The target was a GSKIP domain-containing protein from Deinococcus.

Target sequence: MNVTRHFSDTRTPEGRVRFLLSSDRVQLRAEGKGWQHQSNHQSLEEAANFLAVVPNIPQRLYEQTLGDLEQQLAFAGAA

Starting antibody Fv, numbered sequentially along each chain: VH: QVQLVQSGAEVKKPGASVKVSCKAFGYTFTSSSIHWVRQAPGQGLEWVGWIYPFLGATNYAQKFQGRVTMTRDTSISTAYMELSRLRSDDTAVYYCARYNTRIDALDIWGQGTMVTVSS VL: DIQMTQSPSSVSASVGDRVTIACRASESVYSAFNWYQQRPGKAPQLLIYAASNLQSGVPSRFSGSGSGTDFTLTINSLQPEDFATYYCQQDYISPYTFGGGTKLEIK

The two are predicted to dock like this:
Amino acid sequence: MNVTRHFSDTRTPEGRVRFLLSSDRVQLRAEGKGWQHQSNHQSLEEAANFLAVVPNIPQRLYEQTLGDLEQQLAFAGAA
Amino acid sequence: QVQLVQSGAEVKKPGASVKVSCKAFGYTFTSSSIHWVRQAPGQGLEWVGWIYPFLGATNYAQKFQGRVTMTRDTSISTAYMELSRLRSDDTAVYYCARYNTRIDALDIWGQGTMVTVSS
Amino acid sequence: DIQMTQSPSSVSASVGDRVTIACRASESVYSAFNWYQQRPGKAPQLLIYAASNLQSGVPSRFSGSGSGTDFTLTINSLQPEDFATYYCQQDYISPYTFGGGTKLEIK
Repeated sequence: MNVTRHFSDTRTPEGRVRFLLSSDRVQLRAEGKGWQHQSNHQSLEEAANFLAVVPNIPQRLYEQTLGDLEQQLAFAGAA
Repeated sequence: QVQLVQSGAEVKKPGASVKVSCKAFGYTFTSSSIHWVRQAPGQGLEWVGWIYPFLGATNYAQKFQGRVTMTRDTSISTAYMELSRLRSDDTAVYYCARYNTRIDALDIWGQGTMVTVSS
Repeated sequence: DIQMTQSPSSVSASVGDRVTIACRASESVYSAFNWYQQRPGKAPQLLIYAASNLQSGVPSRFSGSGSGTDFTLTINSLQPEDFATYYCQQDYISPYTFGGGTKLEIK
């Protein structure tokens, strides 16, 4: 039973996207009006690439999500 | 200063492939998606797809799925679009454009690359 | 796919005229909607974003309105440089489709 915590949590009027980390996987949770998606991935990169093809994901939500993910990665120590 | 500069015109035979480049200047290349839009002679604009250079994620119009590949080289701030199995109706000017996330629109466009497919 | 139906396909007008161009989406795109201007032989240029916001450097004679499915571009007091083709685009969900264009010609 691994502790799961938010790595990135993006909210816009169009919906919400979360990347949740545990010791061995990344959980992607994405949702908006009339849709939702949940999946597990081996890396943040894999999850973000999969998010790009999630049906009905609004562009504004996707673009903000990738911007937030980039900022969080820079904060975590890599520049 | 902010600009996108595309590679030169191409003439191809049906069945061939073409790869168009789009070099970015004056902004952080990795932080905005690059969209590709084409325009056949005398016709309107047709969206092809986008690439988000940070991680290389792509999204293609279904019409081009399986024939288009978008890539980038972040070390030289350059995006690429390759279109394979060309047909005469792929003749068009191909534009790259930056998606500005502050305003949510394609605010900077390349000059266009003419691709002519003829037998 | 969200279809963008633009009308009219062409319009003839004189300098000083007021022109209105319409665009309809086949389903709601909310305010994820843009207008572009394209002069002959040139790349398109962003004119209006998010339905009603003027891009930097765009003259105030241009205005956009609408939300959901029905959108309008208005040009007040046409100038010689406004004779071009105008395209609408939705950027709500992929594919990010354009309208068929409206060619604005000098009368």

All structures and binding outcomes described here were predicted by a model, and none was measured experimentally.

## Design 1: VL Tyr92Lys

VL Tyr92, in CDR-L3, lay against target Pro58 and formed a backbone-to-backbone hydrogen bond with target Gln59. Swapping it for lysine was predicted to be strongly deleterious, so the starting Fv remained the parent sequence. The model could no longer place the antibody reliably. A flexible, charged chain was probably a poor substitute for a ring resting on proline.

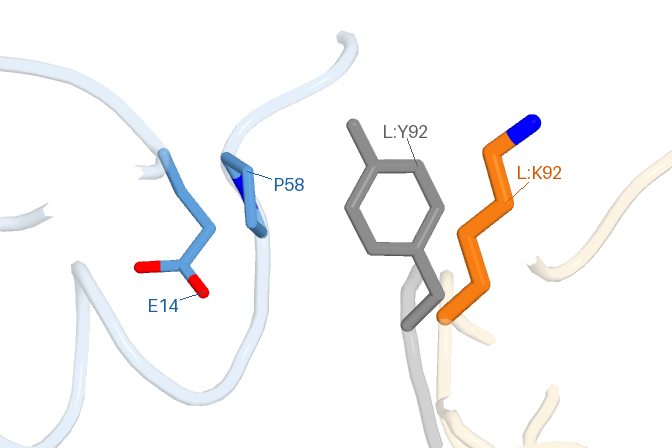
VL Tyr92Lys beside target Glu14 and Pro58, with the old side chain in gray, the new one in orange and target residues in blue. Only one of the repeated predictions is pictured each time, with dashes for its possible hydrogen bonds; the description keeps to bonds found in a majority of the models.

## Design 2: VH Tyr99Leu

Leucine replaced VH Tyr99, a CDR-H3 residue that contacted target Gln59 and Glu63. This design ranked far lower than the parent sequence and was dropped. No dependable binding mode emerged, which suggested that hydrophobic bulk alone could not stand in for tyrosine against these polar residues.

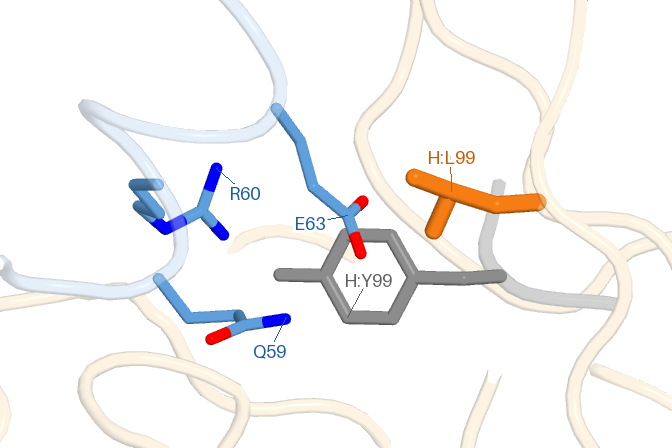
VH Tyr99Leu with target Gln59, Arg60 and Glu63.

## Design 3: VH Tyr52Met

In CDR-H2, VH Tyr52 rested on Glu63 and Leu66 of a target helix. With methionine there, the Fv was much less likely to bind, by the model, and the swap was discarded. The predicted complex was too uncertain to inspect, but the narrow side chain may have covered the helix less well than the broad ring.

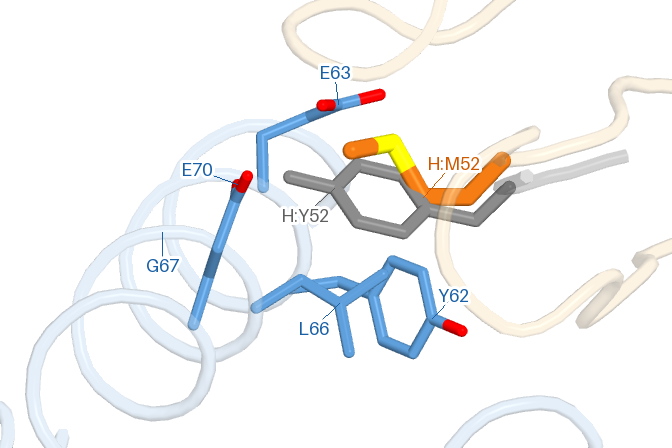
VH Tyr52Met among target Tyr62, Glu63, Leu66, Gly67 and Glu70.

## Design 4: VL Tyr92His/Ile93His

Histidines replaced both VL Tyr92, which engaged target Pro58 and Gln59, and VL Ile93, which leaned on target Asn56. The pair was computed to be highly unfavorable and was not kept. The model again settled on no clear arrangement. More polar side chains may have fitted this target loop poorly, though their separate effects could not be told apart.

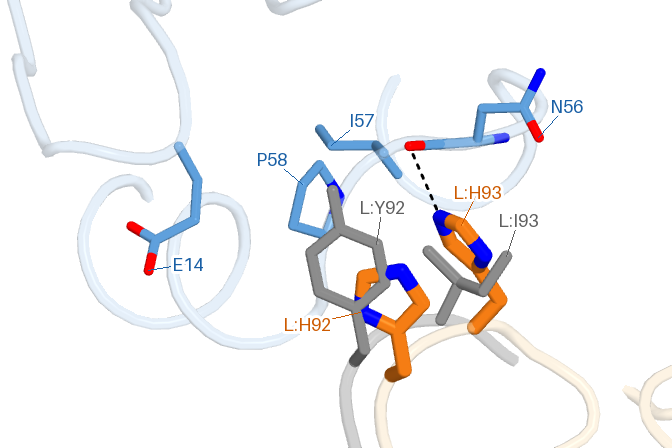
VL Tyr92His/Ile93His near target Glu14, Asn56, Ile57 and Pro58.

## Design 5: VL Ser31Asp

VL Ser31, in CDR-L1, only grazed target Arg60. Changing it to aspartate was predicted to be strongly beneficial, and this design became the parent sequence. The aspartate formed a salt bridge and a backbone hydrogen bond with target Arg60, which was already paired with VH Asp104. The gain most likely came from setting a negative charge beside an arginine that the neutral serine had hardly used.

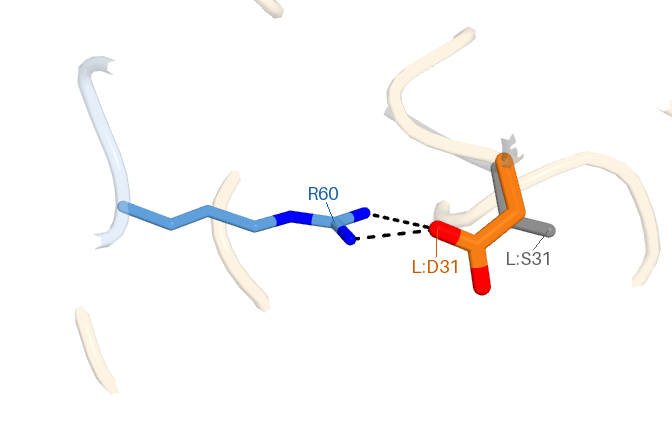
VL Ser31Asp next to target Arg60.

## Design 6: VH Thr58Val/VL Tyr96Phe

Each swap removed a hydroxyl: one from VH Thr58, which brushed target Ala52 and Val53, and one from VL Tyr96, which lay against target Gln59 and hydrogen-bonded to it. The design ranked higher, and both swaps entered the parent sequence. VH Val58 stayed peripheral, while VL Phe96 kept the packing without the hydrogen bond. That bond was apparently dispensable, although the contacts did not explain the improvement.

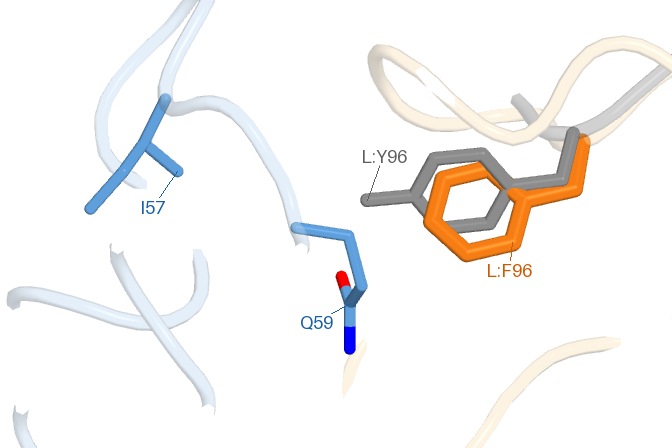
VL Tyr96Phe with target Ile57 and Gln59.

## Design 7: VH Val58Thr

VH Val58, in glancing contact with target Ala52 and Val53, was returned to threonine. The reversal was predicted to be neutral, and the parent sequence kept valine. Threonine made the same marginal contacts. Because VL Phe96 was still present, the comparison pointed to that residue as the likely source of the previous gain.

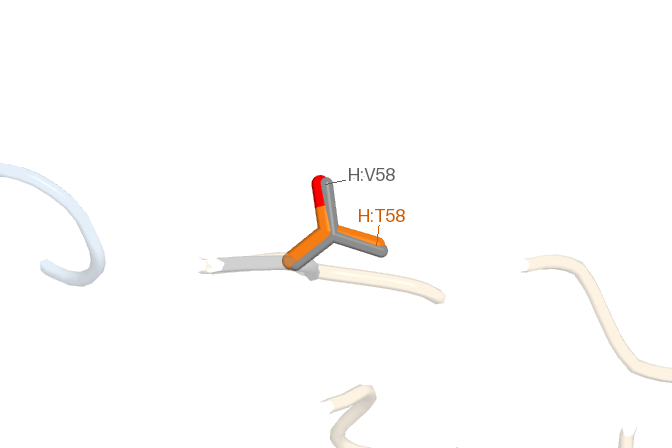
VH Val58Thr, with no target residue near enough to be drawn.

## Design 8: VH Tyr52His/Tyr99Asn

In the parent sequence, VH Tyr52 covered target Tyr62, Glu63 and Leu66, while VH Tyr99 met target Gln59 and Glu63. Swapping them for histidine and asparagine was predicted to be severely damaging, and neither was retained.

VH His52 hydrogen-bonded to target Glu63 and still touched Leu66, but VH Asn99 scarcely reached that glutamate. The hydrogen bonds from VH Thr30 and Ser31 to target Glu70 disappeared, as did the backbone bond between VH Ser33 and target Glu63. The smaller side chains may together have unsettled neighboring CDR-H1.

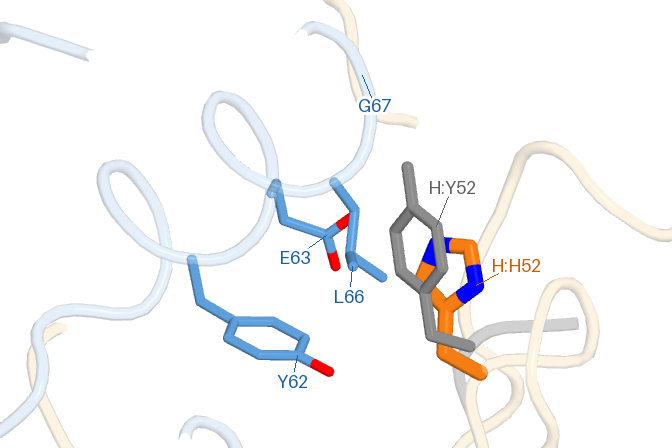
VH Tyr52His with target Tyr62, Glu63, Leu66 and Gly67.

## Design 9: VH Tyr99Phe

This swap took only the hydroxyl from VH Tyr99, whose ring sat against target Gln59 and Glu63. The model ranked the design far lower, so tyrosine stayed. Phenylalanine packed against the same residues, leaving the loss unexplained by the contacts. Taken with the leucine result, it implied that the hydroxyl mattered in this polar setting.

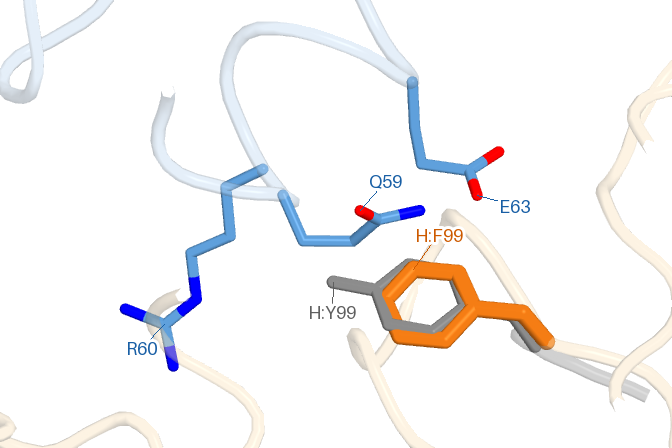
VH Tyr99Phe beside target Gln59, Arg60 and Glu63.

## Design 10: VH Thr101Ile/VL Tyr30Phe

VH Thr101 contacted target Glu63, and VL Tyr30 just reached target Lys33. Making them isoleucine and phenylalanine was computed to be unfavorable, and the parent sequence stood. VH Ile101 spread over target Glu63 and Gln64, whereas VL Phe30 had no persistent partner. Backbone hydrogen bonds were lost between VH Ser33 and target Glu63 and between VL Asp31 and target Arg60. Those losses perhaps outweighed the added packing, but neither swap could be singled out.

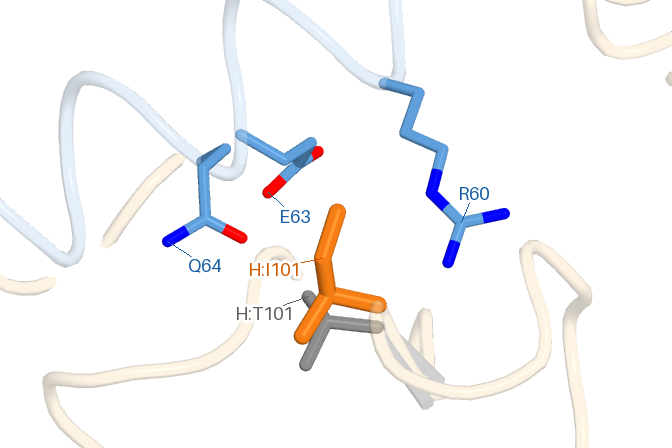
VH Thr101Ile with target Arg60, Glu63 and Gln64.

## Design 11: VL Asp31Ser

VL Asp31, which held target Arg60 through a salt bridge and a backbone hydrogen bond, was changed back to serine. By the model, the result was much less likely to bind, and aspartate was retained. Serine made no lasting contact with the target, supporting the idea that charge pairing was what this position contributed.

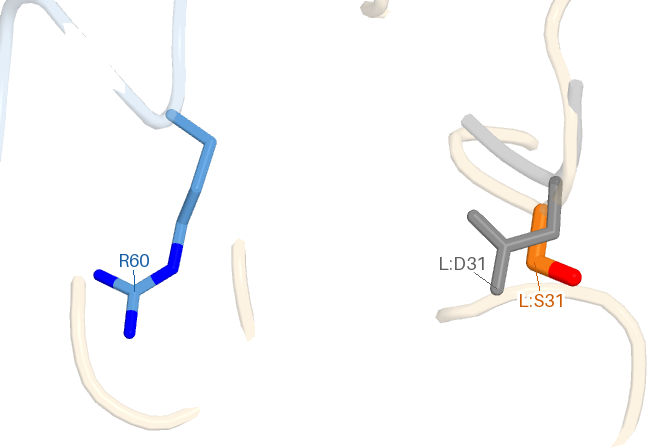
VL Asp31Ser next to target Arg60.

## Design 12: VH Tyr52Arg

Arginine took the place of VH Tyr52 over target Tyr62, Glu63 and Leu66. The swap was predicted to be deleterious and was set aside.

The arginine formed salt bridges with target Glu63 and Glu70 and lay along Leu66 and Glu70, while VH Leu55 gained contact with target Leu73. However, VH Thr30 and Ser31 lost their hydrogen bonds to target Glu70, and VH Ser33 lost its backbone bond to target Glu63. The new charge pairs seemingly made up only in part for the missing ring and the disturbed CDR-H1.

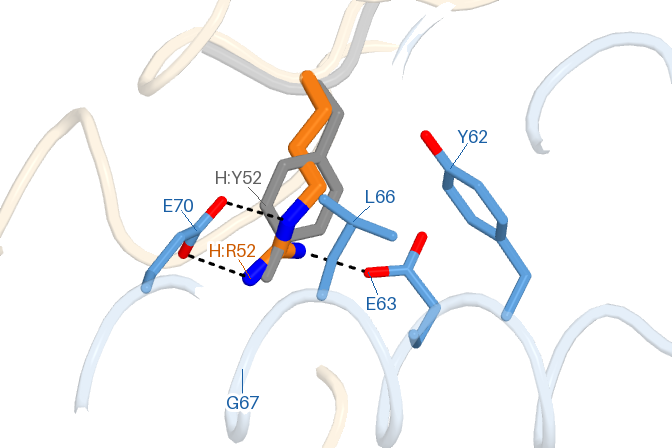
VH Tyr52Arg among target Tyr62, Glu63, Leu66, Gly67 and Glu70.

## Design 13: VH His35Gln/Ala57Asp

Glutamine replaced VH His35, which lightly touched target Gln59 and Glu63, and aspartate replaced VH Ala57, which sat against target Asn49. The combination was computed to be very unfavorable and went no further. No trustworthy complex was obtained. A carboxylate at VH position 57 might have crowded the target helix, but the glutamine could also have been responsible.

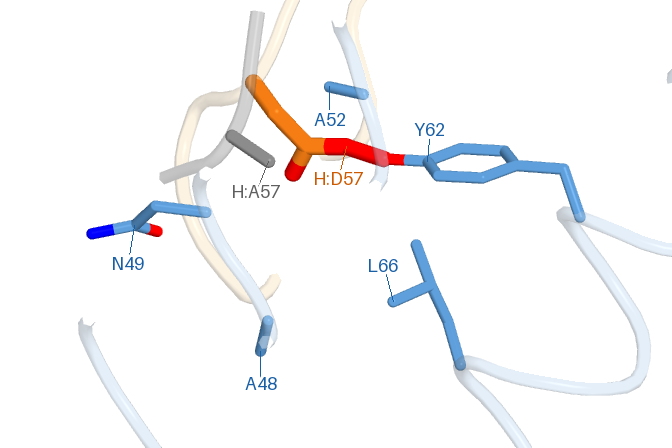
VH Ala57Asp near target Ala48, Asn49, Ala52, Tyr62 and Leu66.

## Design 14: VH Ala57Gly

Here VH Ala57 alone was changed, removing the methyl group from a residue in contact with target Asn49. Glycine was predicted to be advantageous and joined the parent sequence. Both VH Gly57 and nearby VH Leu55 now made backbone hydrogen bonds with target Asn49. Having no side chain probably let the loop approach more closely or adopt a shape suited to those bonds.

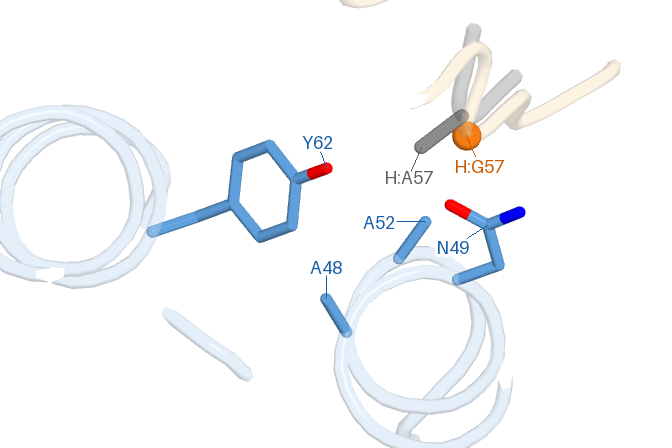
VH Ala57Gly with target Ala48, Asn49, Ala52 and Tyr62.

## Design 15: VL Tyr92Val

Valine was tried in place of VL Tyr92, whose ring met target Pro58 and whose main chain bonded to that of target Gln59. The design ranked far below the parent sequence and was dropped. The main-chain bond survived, but the proline contact did not. As with lysine, the likely cost was losing the broad ring over target Pro58.

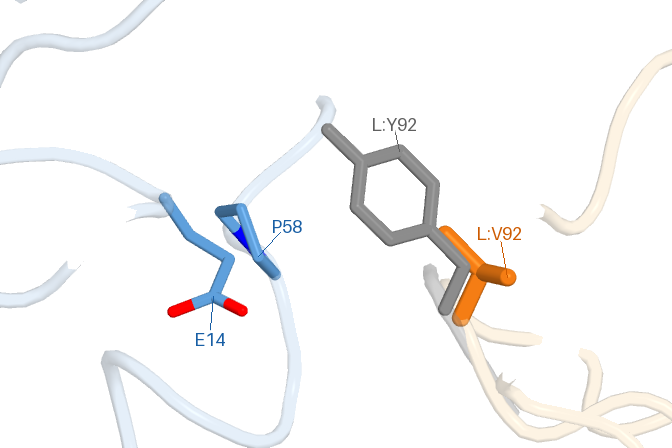
VL Tyr92Val beside target Glu14 and Pro58.

## Design 16: VH Ser33Lys

VH Ser33 engaged target Glu63 through side-chain and backbone hydrogen bonds. A lysine there was predicted to be highly damaging, so serine remained. The model found no convincing placement for the Fv. Although its charge complemented the glutamate, lysine was probably too long for a site where serine bonded at close range.

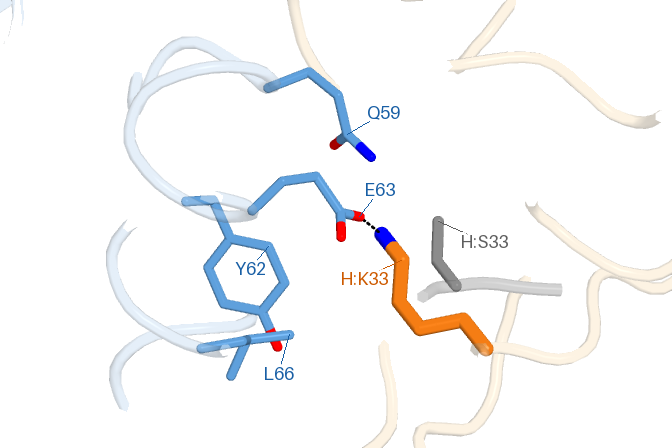
VH Ser33Lys with target Gln59, Tyr62, Glu63 and Leu66.

## Design 17: VH Ser31Arg/Trp50Ile

Arginine replaced VH Ser31, a hydrogen-bond partner of target Glu70. Isoleucine replaced VH Trp50, which spanned target Ala52, Gln59 and Tyr62 and hydrogen-bonded to Gln59. The design was less likely to bind, by the model, and was not carried forward.

VH Arg31 lay against target Glu70 in a salt bridge, but VH Ile50 only skimmed target Gln59. VH Tyr52 picked up contact with target Ala52 and a hydrogen bond to Gln59, while VH Thr30 lost its bond to target Glu70 and VH Ser33 its backbone bond to target Glu63. Losing the indole plausibly cost more than the salt bridge returned, though neither swap was tested alone.

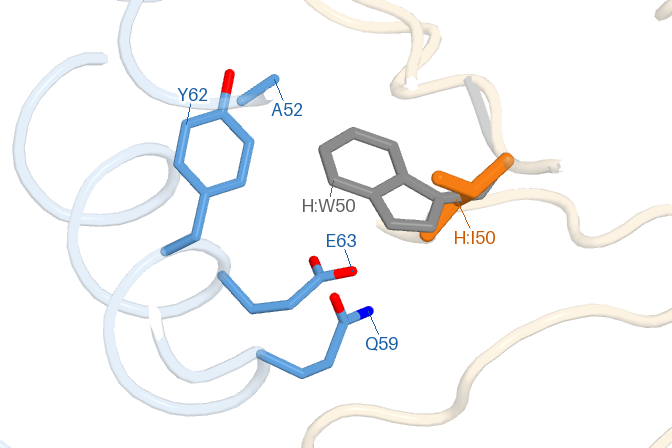
VH Trp50Ile among target Ala52, Gln59, Tyr62 and Glu63.

## Design 18: VH Leu55Ile/Asn59Pro

VH Leu55 touched target Glu45 and made a backbone bond with Asn49, while VH Asn59 hydrogen-bonded to the main chain of target Ala52. Swapping them for isoleucine and proline was computed to be strongly unfavorable, leaving the parent sequence unchanged.

VH Ile55 made only faint contacts, and VH Pro59 rested on target Ala52 and Tyr62. VH Trp50 gave up target Ala52 and its bond to Gln59 for contacts with Glu63 and Leu66. Target Glu63 gained a hydrogen bond from VH His35 but lost its backbone bond with VH Ser33. Together, the swaps appeared to have shifted how CDR-H2 sat on the helices.

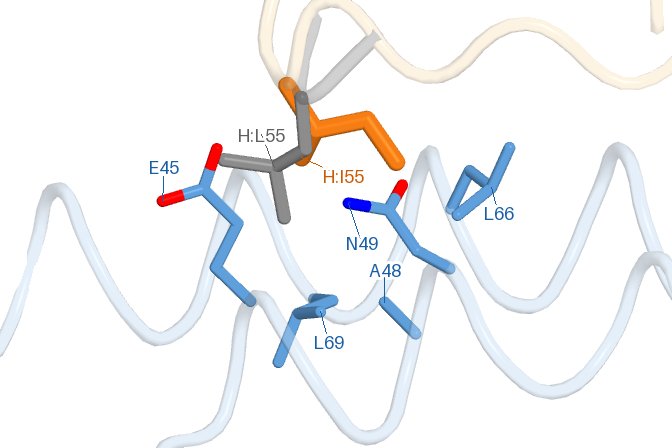
VH Leu55Ile near target Glu45, Ala48, Asn49, Leu66 and Leu69.

## What the predictions favored

The best overall was design 14, which ranked far higher than the starting Fv and carried VH Ala57Gly/Thr58Val and VL Ser31Asp/Tyr96Phe.

Final sequence: VH: QVQLVQSGAEVKKPGASVKVSCKAFGYTFTSSSIHWVRQAPGQGLEWVGWIYPFLGGVNYAQKFQGRVTMTRDTSISTAYMELSRLRSDDTAVYYCARYNTRIDALDIWGQGTMVTVSS VL: DIQMTQSPSSVSASVGDRVTIACRASESVYDAFNWYQQRPGKAPQLLIYAASNLQSGVPSRFSGSGSGTDFTLTINSLQPEDFATYYCQQDYISPFTFGGGTKLEIK

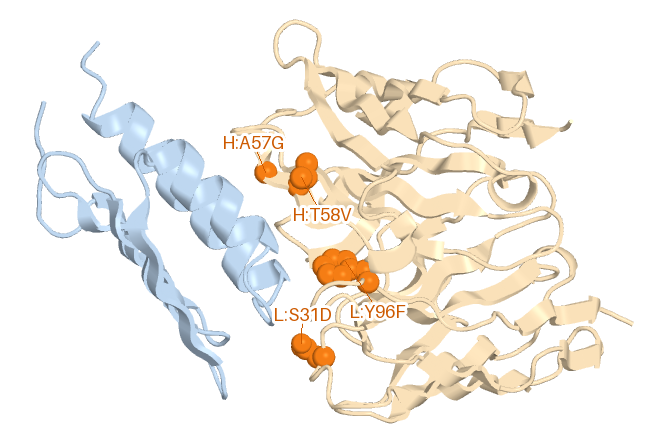
The whole final complex, with the target in pale blue, the binder in pale orange and side chains that differ from the start as orange spheres.

The predictions favored an aromatic core around the target stretch from Pro58 to Leu66: tyrosines at VL 92, VH 52 and VH 99, and probably tryptophan at VH 50. Hydroxyls had to be judged site by site, since phenylalanine appeared preferable at VL 96 but was highly unfavorable at VH 99.

Around that core, they favored aspartate at VL 31, joining VH Asp104 on target Arg60, and small residues where the loops approached the helices: serine at VH 33 for target Glu63 and glycine at VH 57 for target Asn49. VH 58 accepted valine or threonine. The best design also kept VH Thr30 and Ser31 bonded to target Glu70, and VH Phe54 against target Glu70 and Leu73, though these were never varied on their own.

The predictions disfavored trading the core rings for smaller or flexible side chains and putting a long residue at VH 33. New salt bridges or extra packing were no guarantee of better predicted binding, as every design that gained them while losing CDR-H1 hydrogen bonds ranked lower.